Researcher: The target is an SMI1/KNR4 family protein from Gammaproteobacteria: MFQNTFKPFSEDELPQGFNYPVKYLELSKNLKPLHSIPYFSWWFYDAVEPLDETMEIYFSLTGCKNLIVFARDGDWAACFDATDYSGDPKVLVYDLGNRENHYEKKILMNG

The starting antibody Fv, numbered sequentially along each chain, is: VH: EVQLVESGGGLVQPGGSLKLSCAASGFTFSFASMNWVRQAPGKGLEWVARIRAEMDSYDTYYADSVKDRFTISRDDSKNTAYLQMNNLKTEDTAVYYCARGAPYSPYLILYWGQGTLVTVSS VL: QTVVTQEPSLTVSPGGTVTLTCGSSTGAVTNSNHANWVQQKPGQAPRGLIGSTNYRISGTPARFSGSLLGGKAALTLSGVQPEDEAEYYCLLINRDGSVFGGGTKLTVL

Modelled complex:
Amino acid sequence: MFQNTFKPFSEDELPQGFNYPVKYLELSKNLKPLHSIPYFSWWFYDAVEPLDETMEIYFSLTGCKNLIVFARDGDWAACFDATDYSGDPKVLVYDLGNRENHYEKKILMNG
Amino acid sequence: EVQLVESGGGLVQPGGSLKLSCAASGFTFSFASMNWVRQAPGKGLEWVARIRAEMDSYDTYYADSVKDRFTISRDDSKNTAYLQMNNLKTEDTAVYYCARGAPYSPYLILYWGQGTLVTVSS
Amino acid sequence: QTVVTQEPSLTVSPGGTVTLTCGSSTGAVTNSNHANWVQQKPGQAPRGLIGSTNYRISGTPARFSGSLLGGKAALTLSGVQPEDEAEYYCLLINRDGSVFGGGTKLTVL
């Protein structure tokens, strides 16, 4: 399945001081570089619901309240740490089917 | 305002087929998982099938009681989920509800339709 | 083959507190079973109350709360009202499918 673009949560919804990574914003406008990666299966999240409601639901699923979901792969969700104000926020990856399955990673969106 | 409207129920003989539809409005359909749940007369609820959203590769899941006879599908361009029921049996007689999951999780069932009656009788 | 077990019936006085439970034949119920609680009144479609163990769905009265209790999912009603008389179903959801419990008929007397 190939996306071409996606819509991040709007900047006016973001926590004060939080900024998306520049590469994430670039990908939101053009995912074509990722189409050549074999077996790439992540689906970038389109923000069609308010961020605060989405964060609340992800809190109920993961036990972590500071998650901004940005991508999914089946039950796996990749989320920015909303408390990381560096402009290159940490990524927390959760198994939504079993929230005790999770890890921290810095995701670089290189083709 | 979320609305889910089931249709396609009716009377059918054993061994027959029916296709149920669930027309959805008031939310972004393509991001929600959809479920079928049935209730036989005087009985409890039985989960039948789930189809996940596009972000979850449209994965499908079935109760053992209907596996290989029923097929859940969706058409996101029409905001509609379907349940194709083949080789119907008298024990499939029930009110069939569609139910919507959260747009980003198949693990939350938020809204329910009013149901459509399927009667399998000779 | 999972069986989800609920009390067949419970009775509570108006204003009282009652806890409904939901157990699984496969082991203790955890947050990874994503318990959902559904209310159904006679002649009506089901209504979702609680999802993901303790998430109150929009429109659910605050007197309803969900939790894990003693290896089971639990629905607690505090300050029960006469209109809470209904059948309550527990739904456990995992990666491979979902199973409803048999339902609890709650009588408010």

Modeller: All structures and outcomes here are predictions from a structural model, unverified by measurement.

Researcher: Is light Asn31 to Thr bad news for binding?

Modeller: No, it's predicted to be good news, and this becomes the template. Both side chains rest against target Arg99, but light His34 gains packing and a hydrogen bond with the backbone of target Gly97. Threonine may help by settling its loop.

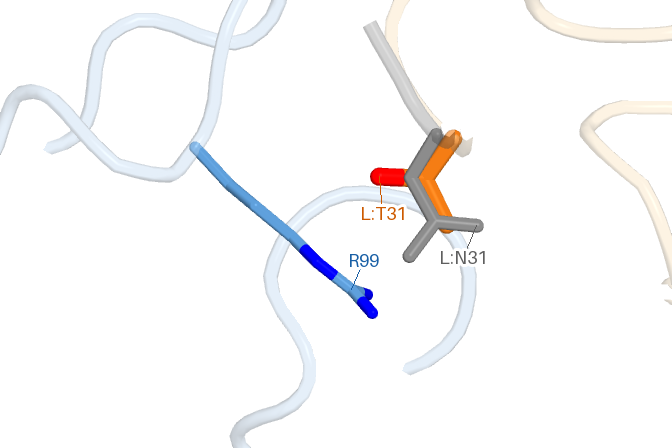
Light Asn31 to Thr beside target Arg99, with the old side chain gray, the new orange and target residues blue. Dashes in these pictures mark polar contacts in a single prediction; some don't hold up in repeat predictions, and the text doesn't count them.

Researcher: Is a candidate with heavy Phe31 to Asn and Tyr104 to Asn, plus light Thr31 to Glu and Arg95 to Tyr, stronger or weaker?

Modeller: Neither, it's modelled about on par, so the template stays. Light Tyr95 trades salt bridges to target Asp75 and Asp95 for packing and a hydrogen bond. Heavy Asn31 only grazes the target, while heavy Asn104 keeps the backbone hydrogen bond to target Arg72 and also bonds to Tyr45. Gains may offset losses.

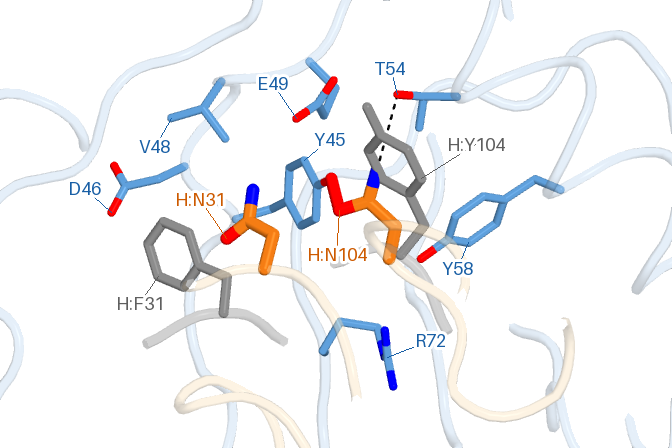
Heavy Tyr104 to Asn and Phe31 to Asn near target Tyr45, Val48 and Arg72.

Researcher: How would binding shift with heavy Arg52 to Tyr?

Modeller: It's predicted to weaken. The arginine pairs with target Asp75, despite the like charge of target Arg72 nearby. Tyrosine cannot form that salt bridge, a plausible cause, though the candidate has no reliable pose.

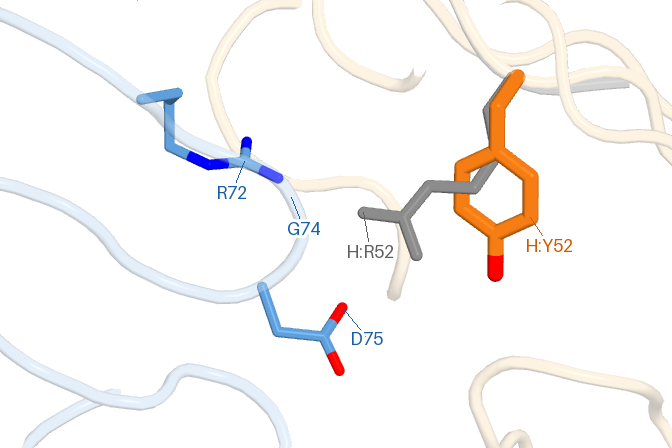
Heavy Arg52 to Tyr near target Arg72 and Asp75.

Researcher: Are heavy Leu108 to Ile and light Asn33 to Asp bad news?

Modeller: No, predicted binding improves, and both join the template. Heavy Ile108 touches target Ile57 as leucine did, light residue 33 has no stable contact either way, and light His34 loses target Gly97. The contacts don't explain the gain.

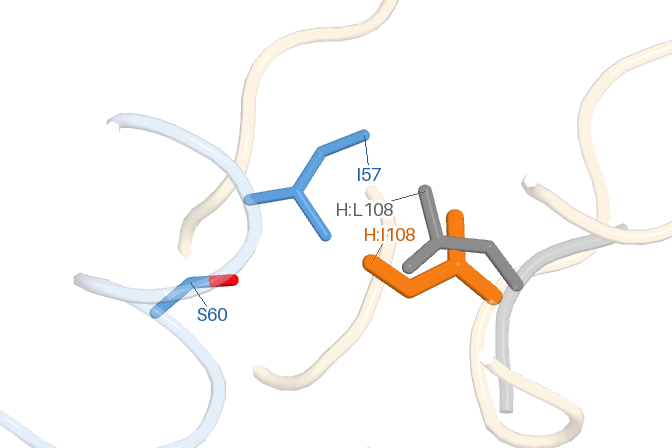
Heavy Leu108 to Ile near target Ile57 and Ser60.

Researcher: Is heavy Tyr104 to Phe with light Thr31 to Asp stronger or weaker than the template?

Modeller: Weaker, by prediction. Heavy Phe104 still lies against target Tyr45 but loses the hydrogen bonds to Asp46 and Arg72. Light Asp31 gains a salt bridge to target Arg99. The lost bonds may outweigh it, though either swap could be responsible.

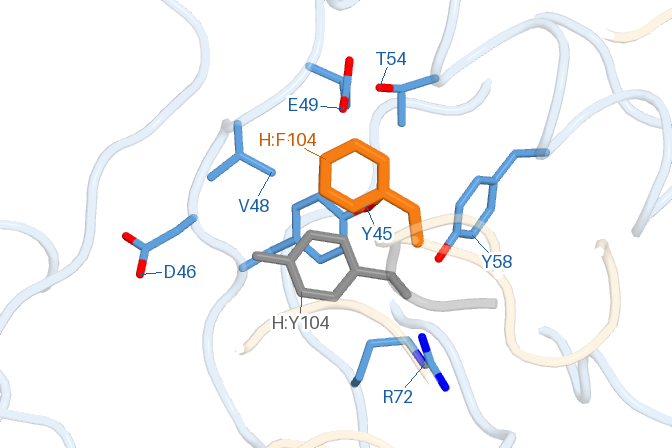
Heavy Tyr104 to Phe near target Tyr45, Asp46 and Arg72.

Researcher: How would binding shift with heavy Pro103 to Tyr?

Modeller: No shift is expected, and the template stands. The larger ring reaches target Val48 as well as Glu49, but losses elsewhere, including the salt bridge from heavy Asp56 to target Arg72, may cancel the benefit.

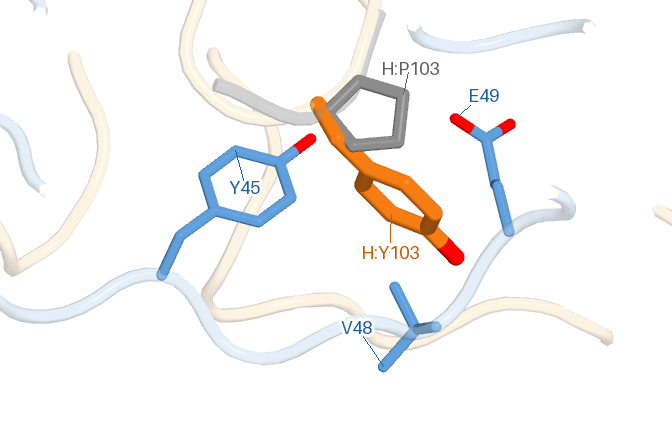
Heavy Pro103 to Tyr near target Val48 and Glu49.

Researcher: Is heavy Glu54 to Asp bad news?

Modeller: Yes, predicted binding falls. Glutamate leans on target Trp43, whereas aspartate holds no lasting contact. The charge is unchanged, so the shorter reach is the likely problem.

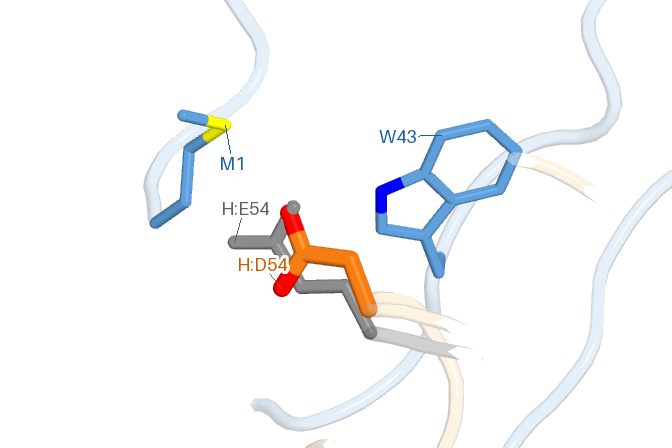
Heavy Glu54 to Asp near target Met1 and Trp43.

Researcher: Do heavy Arg52 to Tyr and Tyr104 to Asn, with light Thr31 to Ile and Ser52 to Lys, make a stronger or weaker binder?

Modeller: Far weaker in the model, with no dependable placement. The swaps remove side chains that bond to target Asp75, Asp46 and Arg99. Heavy Arg52 to Tyr already hurts alone, so it probably contributes.

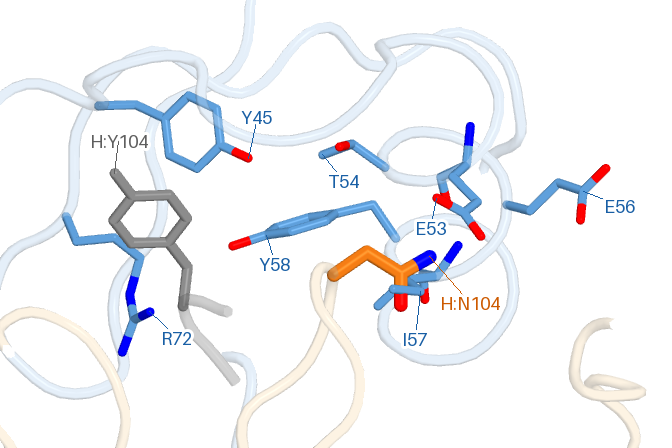
Heavy Tyr104 to Asn, laid onto the template's pose, near target Tyr45 and Arg72.

Researcher: How would binding respond to heavy Arg52 to His and Arg100 to Lys, with light Thr31 to Asp and Ser52 to Thr?

Modeller: It's predicted to weaken greatly. The two heavy swaps lose salt bridges to target Asp75 and Glu49, even though lysine keeps its charge. Light Asp31 pairs with target Arg99 and light Thr52 sits against target Ser60 and Leu61, apparently too little compensation.

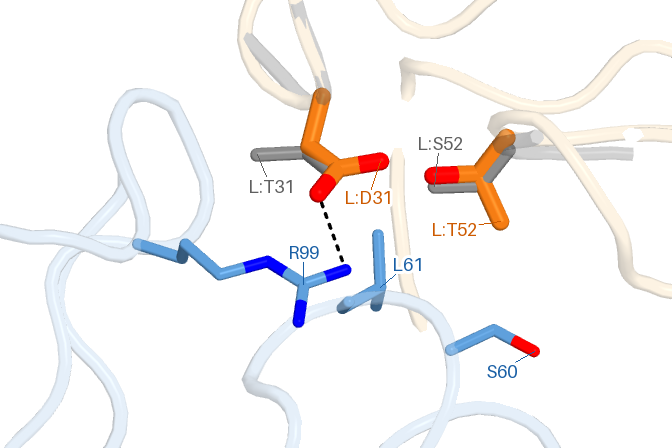
Light Ser52 to Thr and Thr31 to Asp near target Ser60, Leu61 and Arg99.

Researcher: Are heavy Thr28 to Gly and light Tyr55 to Arg bad news?

Modeller: Yes, modelled binding drops. Glycine, lacking a side chain, gives up target Val48, and the arginine keeps target Ile57 but not Glu56. Heavy Arg100 also loses target Glu49, and heavy Tyr104 shifts off target Tyr45, so the damage may be spread out.

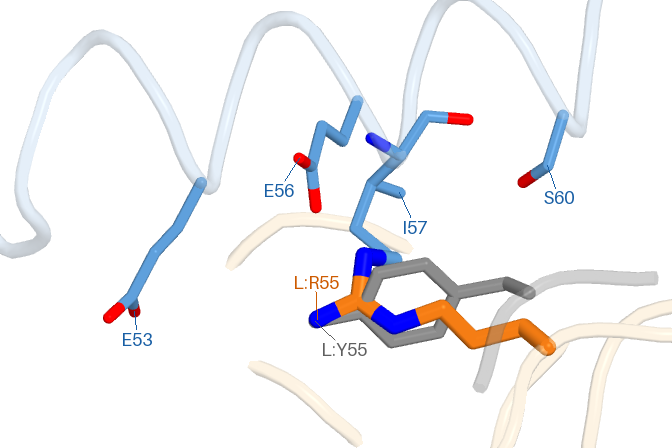
Light Tyr55 to Arg near target Glu56 and Ile57.

Researcher: Is a candidate with heavy Phe31 to Lys, Pro103 to Tyr and Tyr104 to Met, plus light Ser32 to Arg, stronger or weaker?

Modeller: Stronger, by prediction, and all four enter the template. Heavy Lys31 keeps target Asp46 and Val48, where its charge may suit the acidic surroundings. Heavy Tyr103 adds target Val48, and heavy Met104 drops the bond to target Asp46 but retains Tyr45 and Arg72. Light Arg32 trades hydrogen bonds for packing against target Asn98, while light His34 regains target Gly97. No single swap can take the credit.

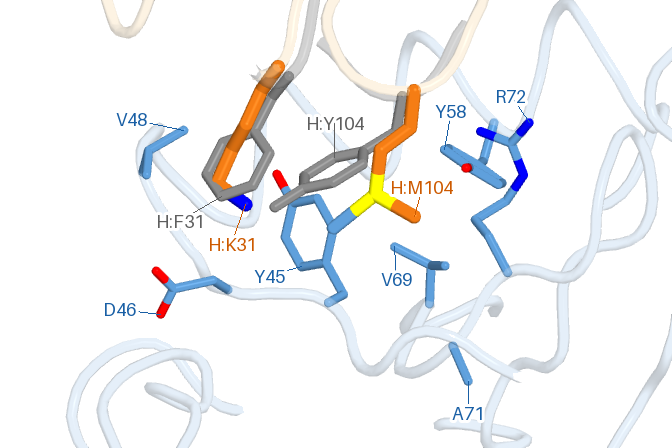
Heavy Tyr104 to Met and Phe31 to Lys near target Tyr45, Asp46 and Val48.

Researcher: How would binding shift with light Thr31 to Ala?

Modeller: It's expected to hold level, so threonine stays. Alanine still meets target Arg99, suggesting that a small side chain suffices in this template.

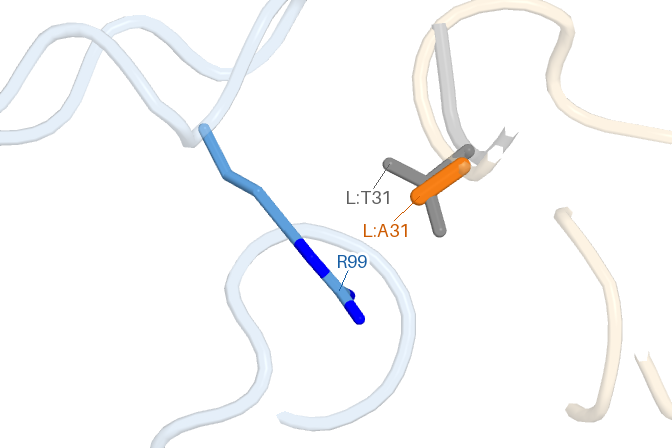
Light Thr31 to Ala beside target Arg99.

Researcher: Is it bad news to combine heavy Thr28 to Met and Met55 to Phe with light Arg32 to Ser and Asn54 to Tyr?

Modeller: Yes, computed binding weakens. Heavy Phe55 exchanges target Arg72 for Tyr45, and light Tyr54 replaces a hydrogen bond to target Ser60 with packing. Light Ser32 gains hydrogen bonds to target Asn98 and His102, so the contacts give no clear cause.

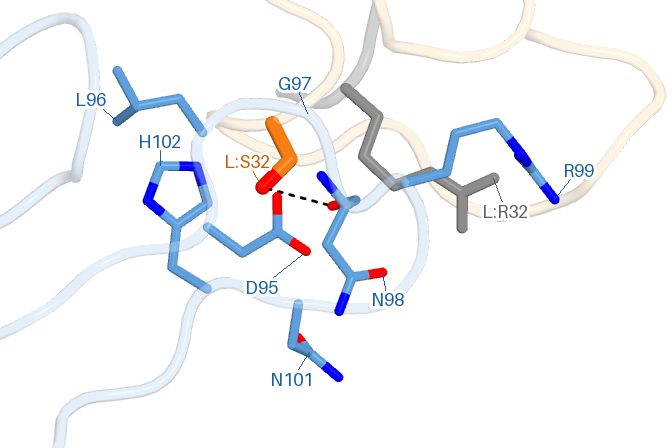
Light Arg32 to Ser near target Asn98, Arg99 and His102.

Researcher: Is heavy Ser105 to Tyr with light His34 to Trp stronger or weaker?

Modeller: Far weaker in the prediction, without a trustworthy pose. In the template, light His34 bonds to the backbone of target Leu96 and Gly97, and heavy Ser105 just brushes target Leu61 and Arg72. Bulkier rings may crowd these sites or break those bonds.

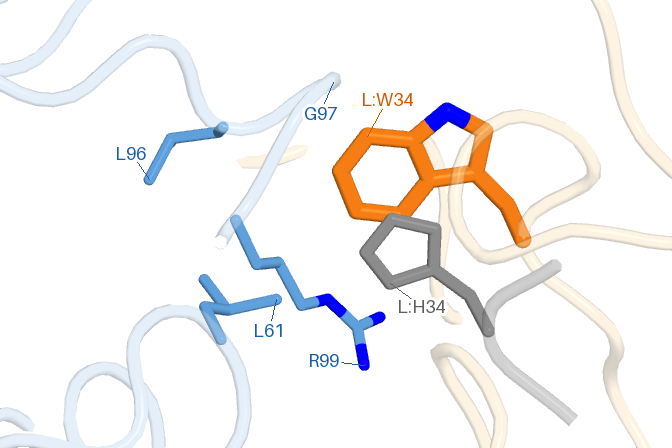
Light His34 to Trp near target Leu96 and Gly97.

Researcher: How would binding change with heavy Tyr103 to Leu and Ile108 to Val, plus light Ser52 to Lys and Arg95 to Ser?

Modeller: It's predicted to weaken sharply, and the binder's position becomes uncertain. Serine cannot replace the salt bridges from light Arg95 to target Asp75 and Asp95, and probably lacks the reach that let tyrosine keep contact. The other swaps may share the blame.

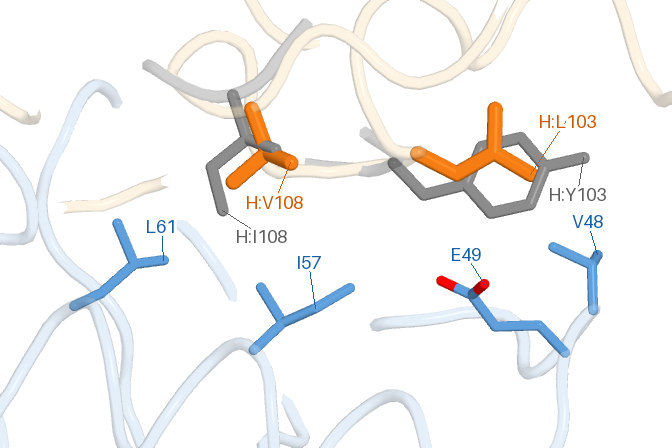
Heavy Tyr103 to Leu and Ile108 to Val, laid onto the template's pose, near target Val48, Glu49 and Ile57.

Researcher: Are heavy Glu54 to Gln and Met104 to Tyr bad news?

Modeller: No, they're predicted to be good news, and both are kept. Heavy Gln54 settles against target Met1, while heavy Tyr104 spans target Trp43 and Tyr45 and keeps its backbone bond to Arg72. The added packing may outweigh the losses, which include heavy Asp56's salt bridge to target Arg72.

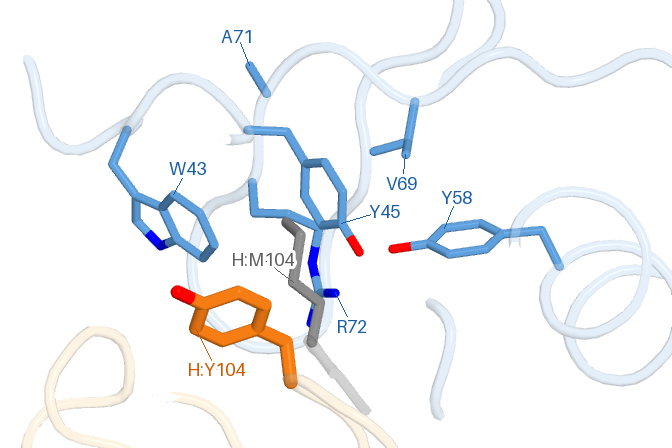
Heavy Met104 to Tyr near target Trp43, Tyr45 and Arg72.

Researcher: Which candidate is best overall?

Modeller: That one, predicted to bind far better than the start: VH: EVQLVESGGGLVQPGGSLKLSCAASGFTFSKASMNWVRQAPGKGLEWVARIRAQMDSYDTYYADSVKDRFTISRDDSKNTAYLQMNNLKTEDTAVYYCARGAYYSPYIILYWGQGTLVTVSS VL: QTVVTQEPSLTVSPGGTVTLTCGSSTGAVTTRDHANWVQQKPGQAPRGLIGSTNYRISGTPARFSGSLLGGKAALTLSGVQPEDEAEYYCLLINRDGSVFGGGTKLTVL

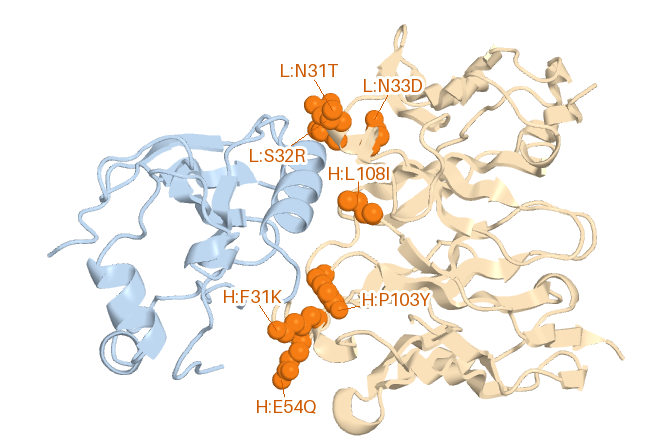
The final complex, target pale blue and binder pale orange, with side chains that differ from the start as orange spheres.

Researcher: What does this target want from a binder?

Modeller: The predictions favor arginines at heavy 52 and light 95, facing the target's acidic Asp75 and Asp95, with heavy Tyr107 also bonding to target Asp75. They favor light His34 against the backbone of target Leu96 and Gly97, and light Asn54 and Tyr55 along the target helix around Ile57 and Ser60.

At heavy 104 they favor packing against target Tyr45 with the backbone bond to Arg72 intact. The best design uses tyrosine, though methionine and asparagine also manage both. Heavy 54 seems to need the reach of glutamate or glutamine, and light 31 does well with threonine or alanine.

They argue against replacing heavy Arg52 or shortening heavy 54. Less certainly, since these swaps come only in groups, they disfavor bulky rings at light 34 and heavy 105, lysine at light 52 and serine at light 95.